Designing a nanobody against D-malate degradation protein R

The site on D-malate degradation protein R, from Gammaproteobacteria, poses a problem of mixed chemistry. Its mostly helical surface sets aliphatic and aromatic side chains beside charged and polar ones, so a binder has to cover greasy patches while leaving polar groups with water or another hydrogen-bond partner. All structures and binding outcomes described here come from computer prediction, and none has been measured.

Target sequence: MNKLQAMEVFVQVVDTGGFTRASENLKLPKATVSTLIQSLEASLSVKLLNRTTRHVSVTADGAAYYERCIRILSEVRDAEDSVGRNRLSPAGACGLMRLPAWPAR

Starting nanobody: QVQLQESGGGLVQAGGSLRLSCAASGSTDNIGVMGWYRQAPGKEREQVAGIIRSGLAKYADSVKGRFTISRDNDTVYLQMNSLKPEDTAVYYCAAGLAGSRGGFSYMDYWGQGTQVTVSS

Predicted complex (target, then binder):
Amino acid sequence: MNKLQAMEVFVQVVDTGGFTRASENLKLPKATVSTLIQSLEASLSVKLLNRTTRHVSVTADGAAYYERCIRILSEVRDAEDSVGRNRLSPAGACGLMRLPAWPAR
Amino acid sequence: QVQLQESGGGLVQAGGSLRLSCAASGSTDNIGVMGWYRQAPGKEREQVAGIIRSGLAKYADSVKGRFTISRDNDTVYLQMNSLKPEDTAVYYCAAGLAGSRGGFSYMDYWGQGTQVTVSS
């Protein structure tokens, strides 16, 4: 199992509130999204999500894991950017220079 | 492109309440997080609250118990109760794209801001 991919899939499902939009955003089949989440849960021996036909909700373990995943994936992106893979203009998200994301307080 | 329109700001006495709303329009399919930031004169902009589509919410310590964020699709609300003069600031709606970019911490789109003034 690609653990980083499974984390990305999990974050997308939580952020979008559903498997369908996560599937569209990731350009992965919906069944693949579901399988990656199930494999992640199995490897951790916990439930991260509760599903309904319309929305997903996050378990307590899922909420904690989500926050960790955000940090891990951010560090991976920063590492990749530092070696020039995505080295672009300093204004990478044009129009956002006046309001950068805050550091955690 | 996404456009954010805030409303609900104004002048209120200390101890009072206000409700802010922010509607997102445009290409909103990939918006994951929506939230509120504020900036008081002479201070850095700070996160107030954020909420993602799955319902997870996060609050600054200074507003926990007094402010409640809620979301209905692409509209986010901030109920502000027990307001203090220290809450005086311009409140900005913000939205971030779904995915690994930053959860509650990274915002791709910003509103123009709405003034909240709390008099003592």

Residues are numbered sequentially along each chain, without an antibody numbering scheme. At the start, all three of the nanobody's binding loops meet the site. CDR1 hydrogen-bonds to target R21 and N25, CDR2 covers target V14, T16, A63 and Y66, and CDR3 reaches target D15, Y66 and R77. Each round mutates the parent, meaning the best design so far.

1. What happens with G32L in CDR1, I52F in CDR2 and G99I in CDR3? Prediction: the variant ranks far worse than the parent and cannot be placed reliably. In the parent, I52 rests on target V14 and Y66, G32 grazes target D15, and the G99 backbone hydrogen-bonds to that aspartate. All three replacements add bulk, so crowding is plausible, but no single mutation can be blamed.

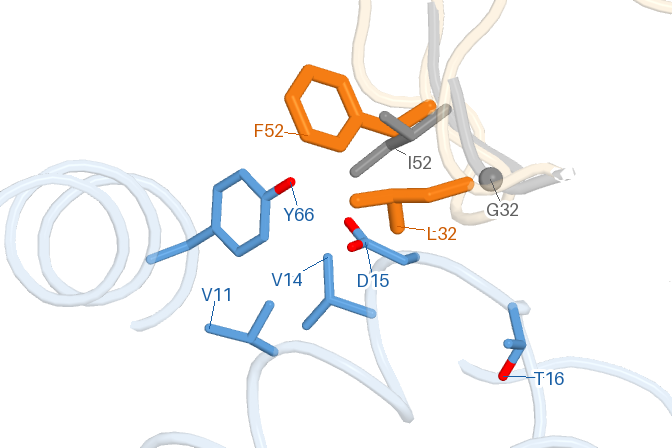
I52F and G32L laid onto the parent's pose near target V14, D15 and Y66, with old side chains gray, new ones orange and target residues blue. In every panel, a dashed line is a polar contact in that particular model; only those that persist from model to model count as bonds in the text.

2. How does I52Y in CDR2 fare with A98S and R101Q in CDR3? Prediction: it is far less likely to bind, by the model. Glutamine removes a positive charge beside target R77, but R101 also lies against that residue. Tyrosine enlarges the side chain facing target V14 and Y66, and serine adds a hydroxyl near target Q12. Without a dependable pose, these effects cannot be separated.

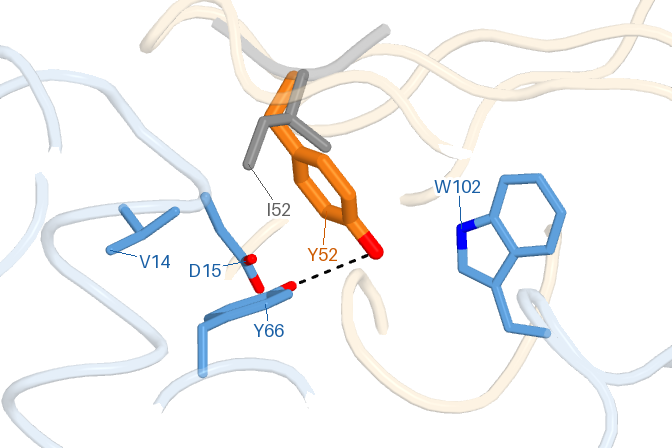
I52Y with target V14, D15, Y66 and W102.

3. What does S100G do in CDR3? Prediction: the ranking is about level, and the parent stays. S100 touches target L73 and hydrogen-bonds to target R77, whereas glycine only brushes target D15. The pose shifts and binder D29 forms a salt bridge with target R21, which may offset the loss.

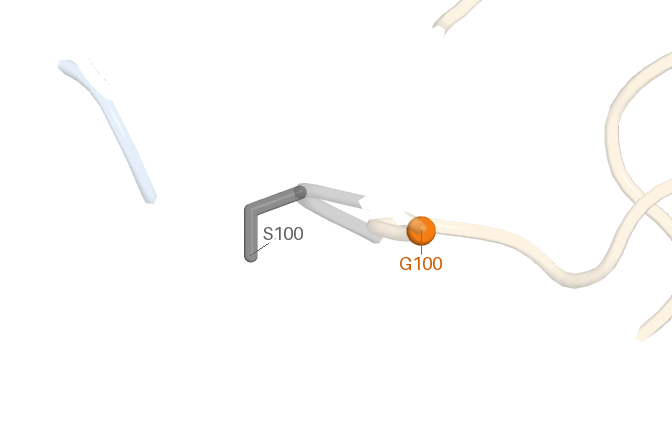
S100G, with the parent laid onto the new pose.

4. What follows from D29S in CDR1? Prediction: computed affinity is essentially unchanged, and the mutation is not kept. The backbone hydrogen bond from D29 to target R21 gives way to a faint contact. This suggests that neither the bond nor the negative charge contributes much here.

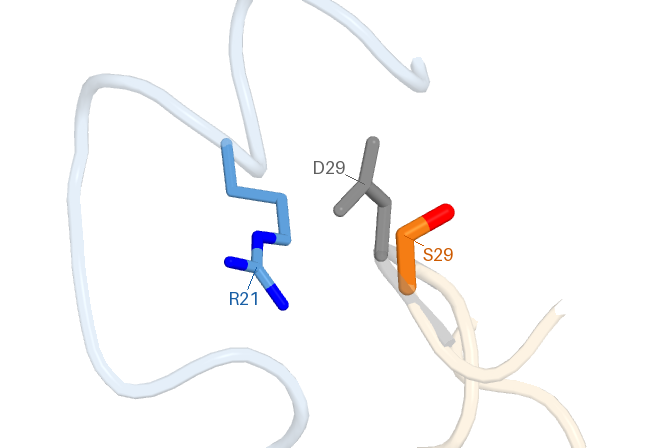
D29S beside target R21.

5. How do I52F and L56S in CDR2 combine with Y106W in CDR3? Prediction: the variant underperforms badly in silico, with no trustworthy pose. The parent's I52 and L56 together cover target V14, A63 and Y66, while Y106 meets target A101. Trading leucine for a small polar residue and enlarging the other two may spoil this nonpolar fit.

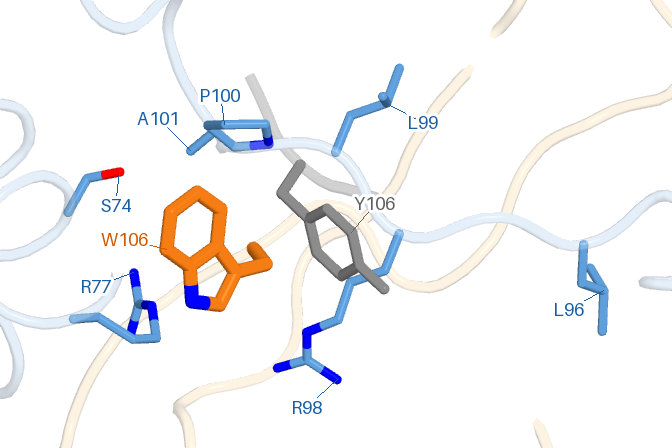
Y106W with target R77, L99, P100 and A101.

6. What is the effect of R53Y in CDR2? Prediction: it ranks worse. R53 lies against target T16 and near the like charge of target R21. Tyrosine removes that potential repulsion, yet the binder no longer settles convincingly. A rigid ring may suit this spot less well than a flexible chain.

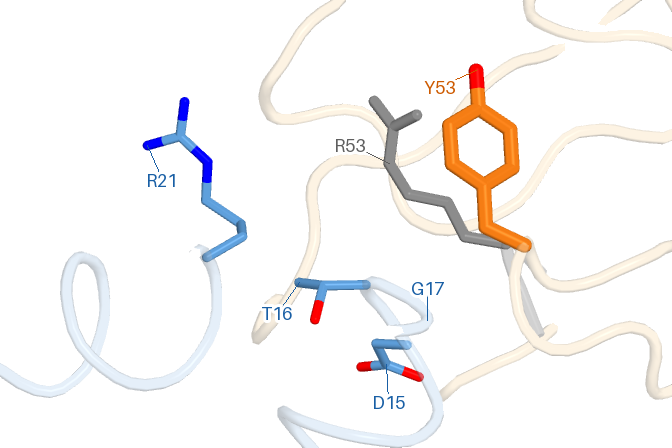
R53Y with target D15, T16, G17 and R21.

7. What does G102P bring to CDR3? Prediction: it outperforms the parent in silico and is carried forward. Glycine only skims target I70, while proline sits against target V11. In the shifted pose, the binder's G103 backbone hydrogen-bonds to target Y66, although binder G99 loses its bond to target D15 and binder R101 its packing against target R77. Proline may help by adding nonpolar surface and restricting the loop's shape.

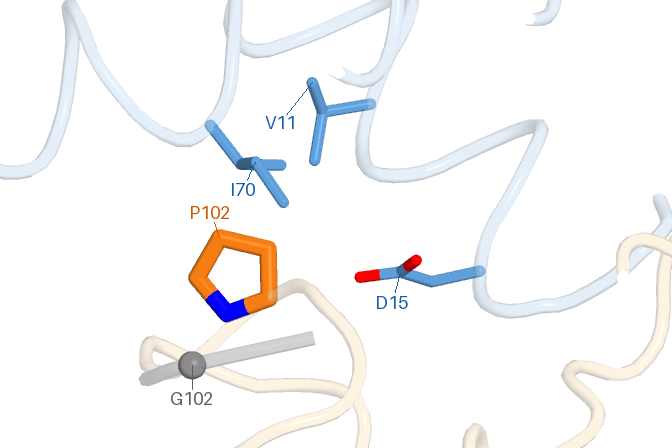
G102P with target V11, D15 and I70, the earlier binder laid onto the new pose.

8. How does G32A in CDR1 compare with the new parent? Prediction: modelled affinity is lower. The added methyl turns a glancing contact with target D15 into a closer one, but the binder's A98 backbone loses a hydrogen bond to target Q12. In this parent, the exchange appears unfavorable.

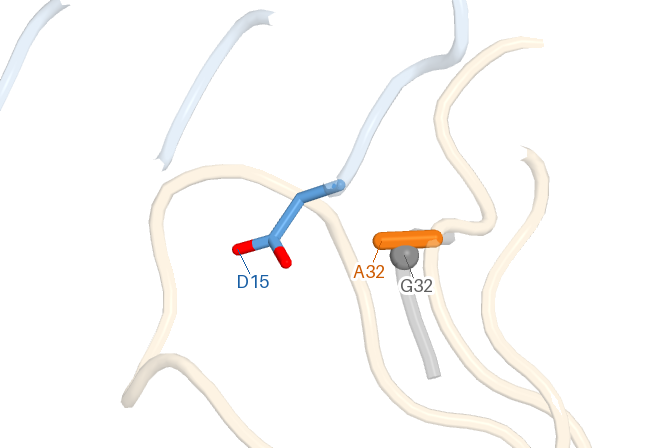
G32A beside target D15.

9. What comes of I52Y in CDR2 with G99Q and M107F in CDR3? Prediction: the combination ranks worse. I52 now contacts target V14, D15 and Y66, and tyrosine retains only D15. Q99 keeps a backbone bond to target Q12, and F107 gains contacts with target L99 and A101 as the pose shifts. These apparently fail to repay the lost CDR2 packing and the broken hydrogen bonds of binder N30 and A98.

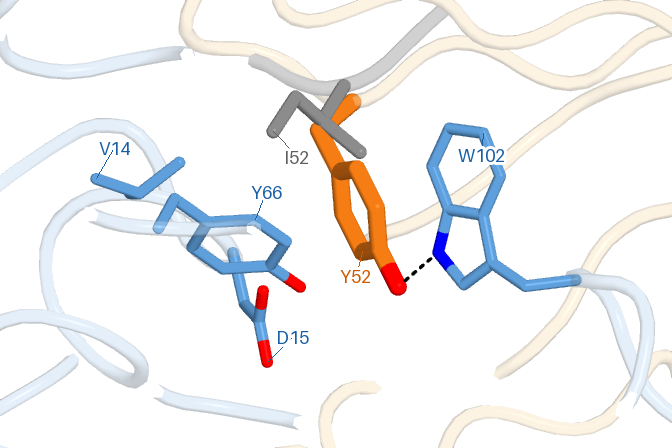
I52Y among target V14, D15, Y66 and W102.

10. What does P102R do in CDR3? Prediction: by the model, binding becomes less likely. Arginine gives up proline's contact with target V11 and scarcely reaches target I70. The pose moves, and the backbone bonds from binder A98 to target Q12 and binder G103 to target Y66 disappear. A flexible, charged residue seems a poor match for this nonpolar patch.

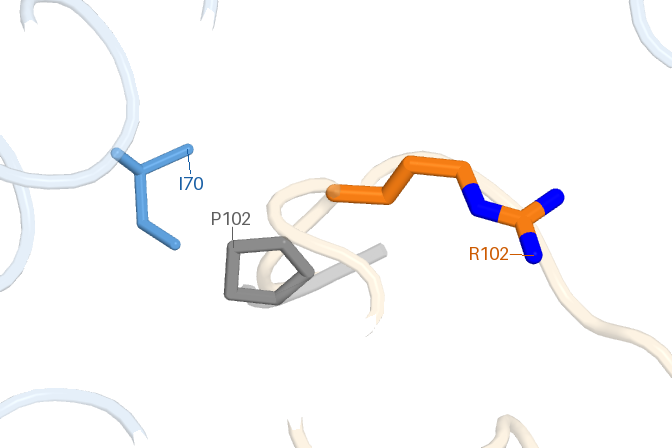
P102R near target I70, with the parent laid onto the new pose.

11. And what about P102A at the same position? Prediction: it ranks far worse. Proline's fit against target V11 is replaced by no reliable arrangement at all. Since glycine, arginine and alanine all trail proline, its ring and constrained backbone probably matter more than nonpolar character alone.

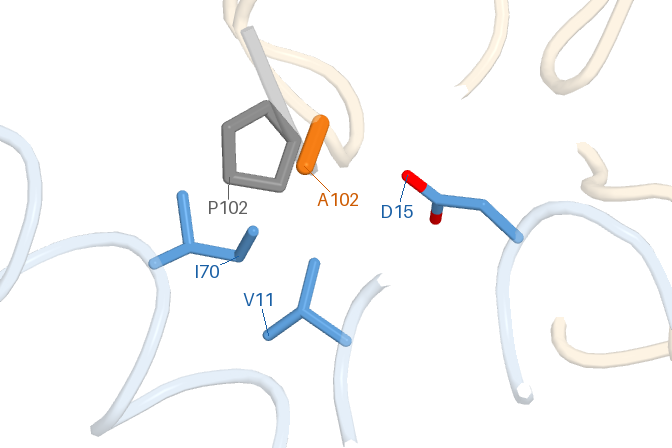
P102A with target V11, D15 and I70.

12. How does G32N in CDR1 fare alongside A98G and F104V in CDR3? Prediction: the trio underperforms in silico. N32 presses against target D15, G98 lacks alanine's backbone bond to target Q12, and V104 meets target R77 where phenylalanine met target Y66. The shifted pose also breaks binder G103's bond to that tyrosine, so a loosened hold on target Y66 is one possible cause.

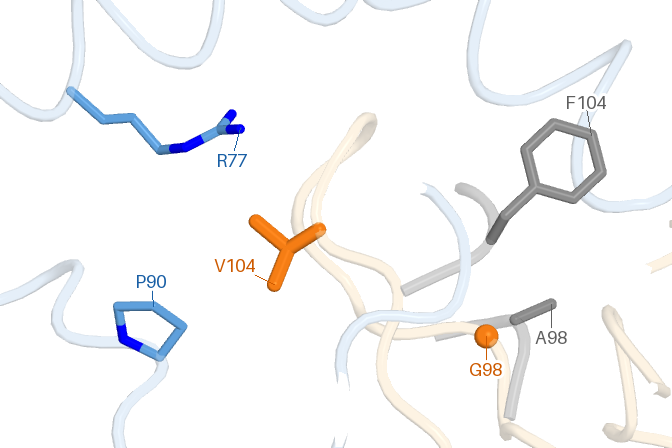
F104V and A98G with target R77 and P90, the parent laid onto the new pose.

13. What results from G32D in CDR1 with S54N and L56A in CDR2? Prediction: expected affinity is far lower, and no clear pose emerges. The parent's S54 hydrogen-bonds to the backbone of target V14, and L56 covers target A63 and Y66. The mutations could disturb both contacts while also placing a negative charge beside target D15.

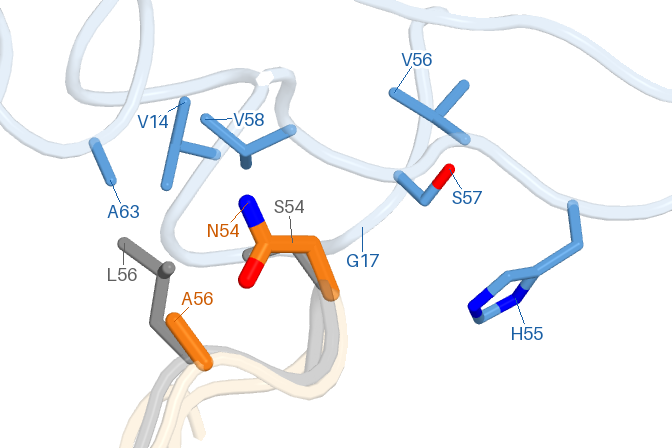
S54N and L56A laid onto the parent's pose near target V14, G17, V58 and A63.

14. What happens when G32Y in CDR1 joins G99N and P102E in CDR3? Prediction: the design ranks far worse, and its placement is uncertain. Glutamate puts a charge where proline meets target V11, while tyrosine and asparagine replace glycines next to target D15 and Q12, respectively. Rounds 10 and 11 make the loss of proline a suspect, though it is not isolated here.

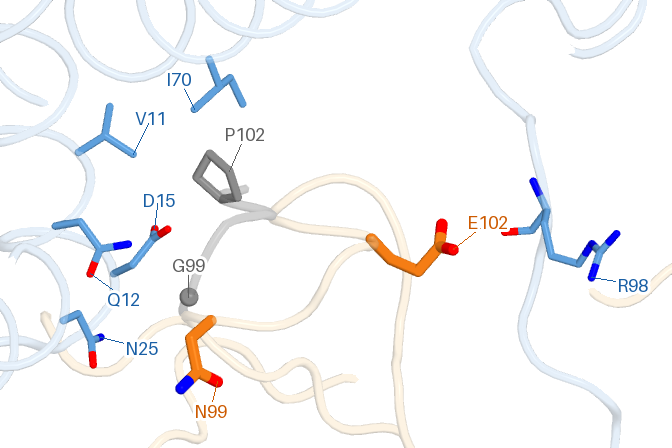
P102E and G99N laid onto the parent's pose near target V11, Q12, D15, N25 and I70.

15. How do G32W, R53K and P102V, one in each loop, perform? Prediction: the model finds this variant far less likely to bind and offers no firm pose. Lysine preserves the charge near target T16, and valine keeps a nonpolar group available for target V11. The missing proline ring or tryptophan's bulk beside target D15 could still account for the drop.

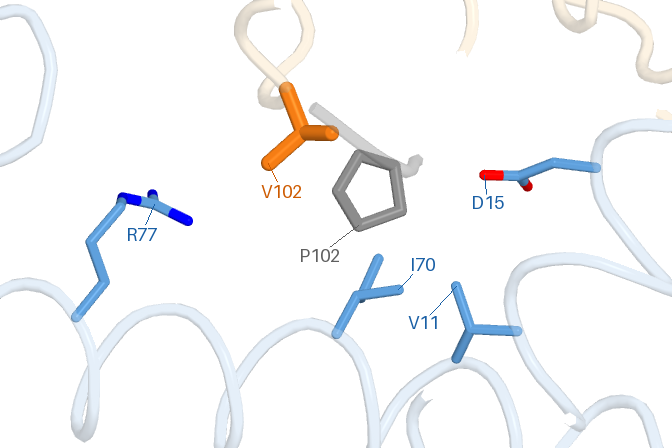
P102V laid onto the parent's pose near target V11, D15, I70 and R77.

16. What is the effect of G99T in CDR3? Prediction: it roughly ties with the parent, which is retained. Glycine's backbone bond to target Q12 is exchanged for threonine's contact with target N25. Binder R101 regains its packing against target R77, while binder D29 loses its bond to target R21. Gains and losses seem to cancel.

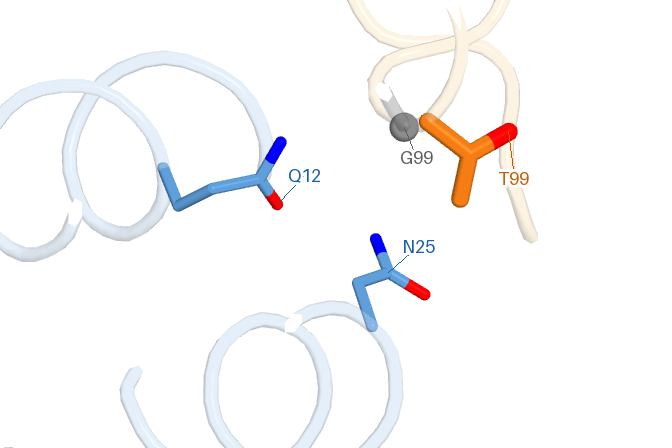
G99T with target Q12 and N25.

17. What does S54Y do in CDR2? Prediction: computed affinity is far lower. Serine nestles against target V14 and bonds to its backbone through both its own backbone and its hydroxyl, whereas the tyrosine variant has no credible pose. Tyrosine also carries a hydroxyl, but on a ring that is probably too large for this close approach.

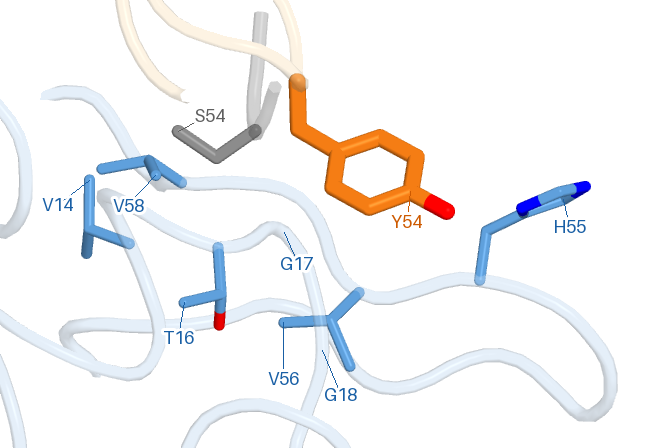
S54Y with target V14, T16, G17, V56 and V58.

18. What comes of G32A in CDR1 with I52L and A57T in CDR2? Prediction: the variant ranks far better and becomes the parent. A32 lies closer against target D15 than glycine does, L52 keeps isoleucine's contacts with target V14, D15 and Y66, and binder position 57 makes no lasting contact before or after. Binder R101 again rests on target R77. These modest changes do not explain so large a gain. G32A alone ranks worse in round 8, so the benefit presumably involves I52L, A57T or the combination.

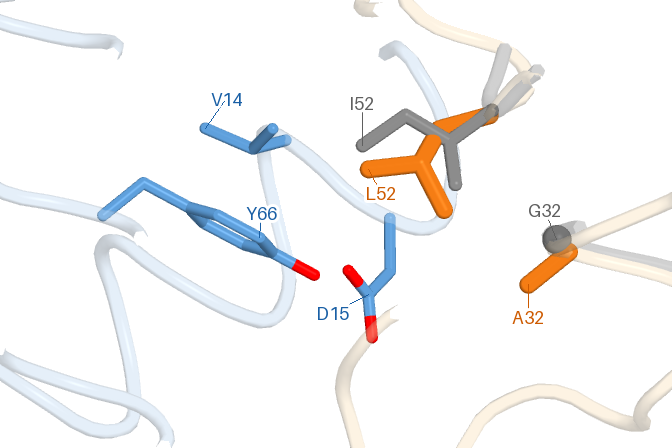
I52L and G32A with target V14, D15 and Y66.

The best design overall is that of round 18, carrying G32A, I52L, A57T and G102P. It ranks far better than the start, and its interface is predicted with moderate confidence.

Final nanobody: QVQLQESGGGLVQAGGSLRLSCAASGSTDNIAVMGWYRQAPGKEREQVAGILRSGLTKYADSVKGRFTISRDNDTVYLQMNSLKPEDTAVYYCAAGLAGSRPGFSYMDYWGQGTQVTVSS

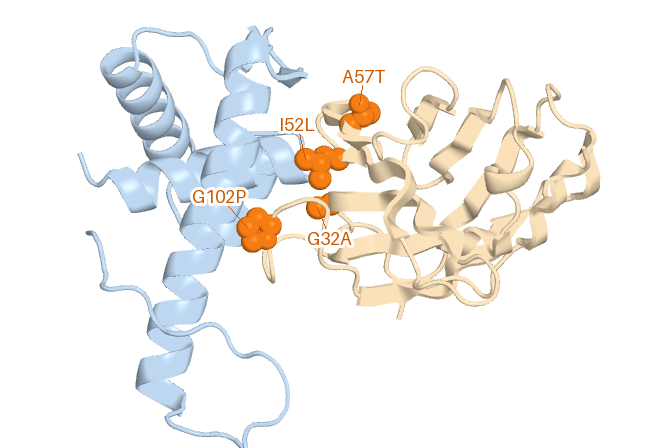
The whole final complex, with the target pale blue, the binder pale orange and side chains that differ from the start as orange spheres.

For this target, the predictions favor an interface carried by CDR2 and CDR3. In CDR2, they favor aliphatic side chains at binder positions 52 and 56 over target V14 and Y66, with a small serine at 54 bonding to the target backbone. Arginine at 53 is preferred to tyrosine despite the nearby target R21. In CDR3, they favor proline at 102 against target V11 and I70, followed by G103, whose backbone bonds to target D15 and Y66, and the aromatic F104 against target Y66.

The predictions argue against replacing binder P102 or putting a large ring at 54. Aromatics at binder position 52 and anything larger than alanine at 32 also accompany worse rankings, although only combinations test them. Binder positions 29, 99 and 100 each tolerate a small substitution with little predicted effect. Overall, the model favors compact nonpolar contacts on the target's greasy patches, with backbone hydrogen bonds serving the polar groups between them.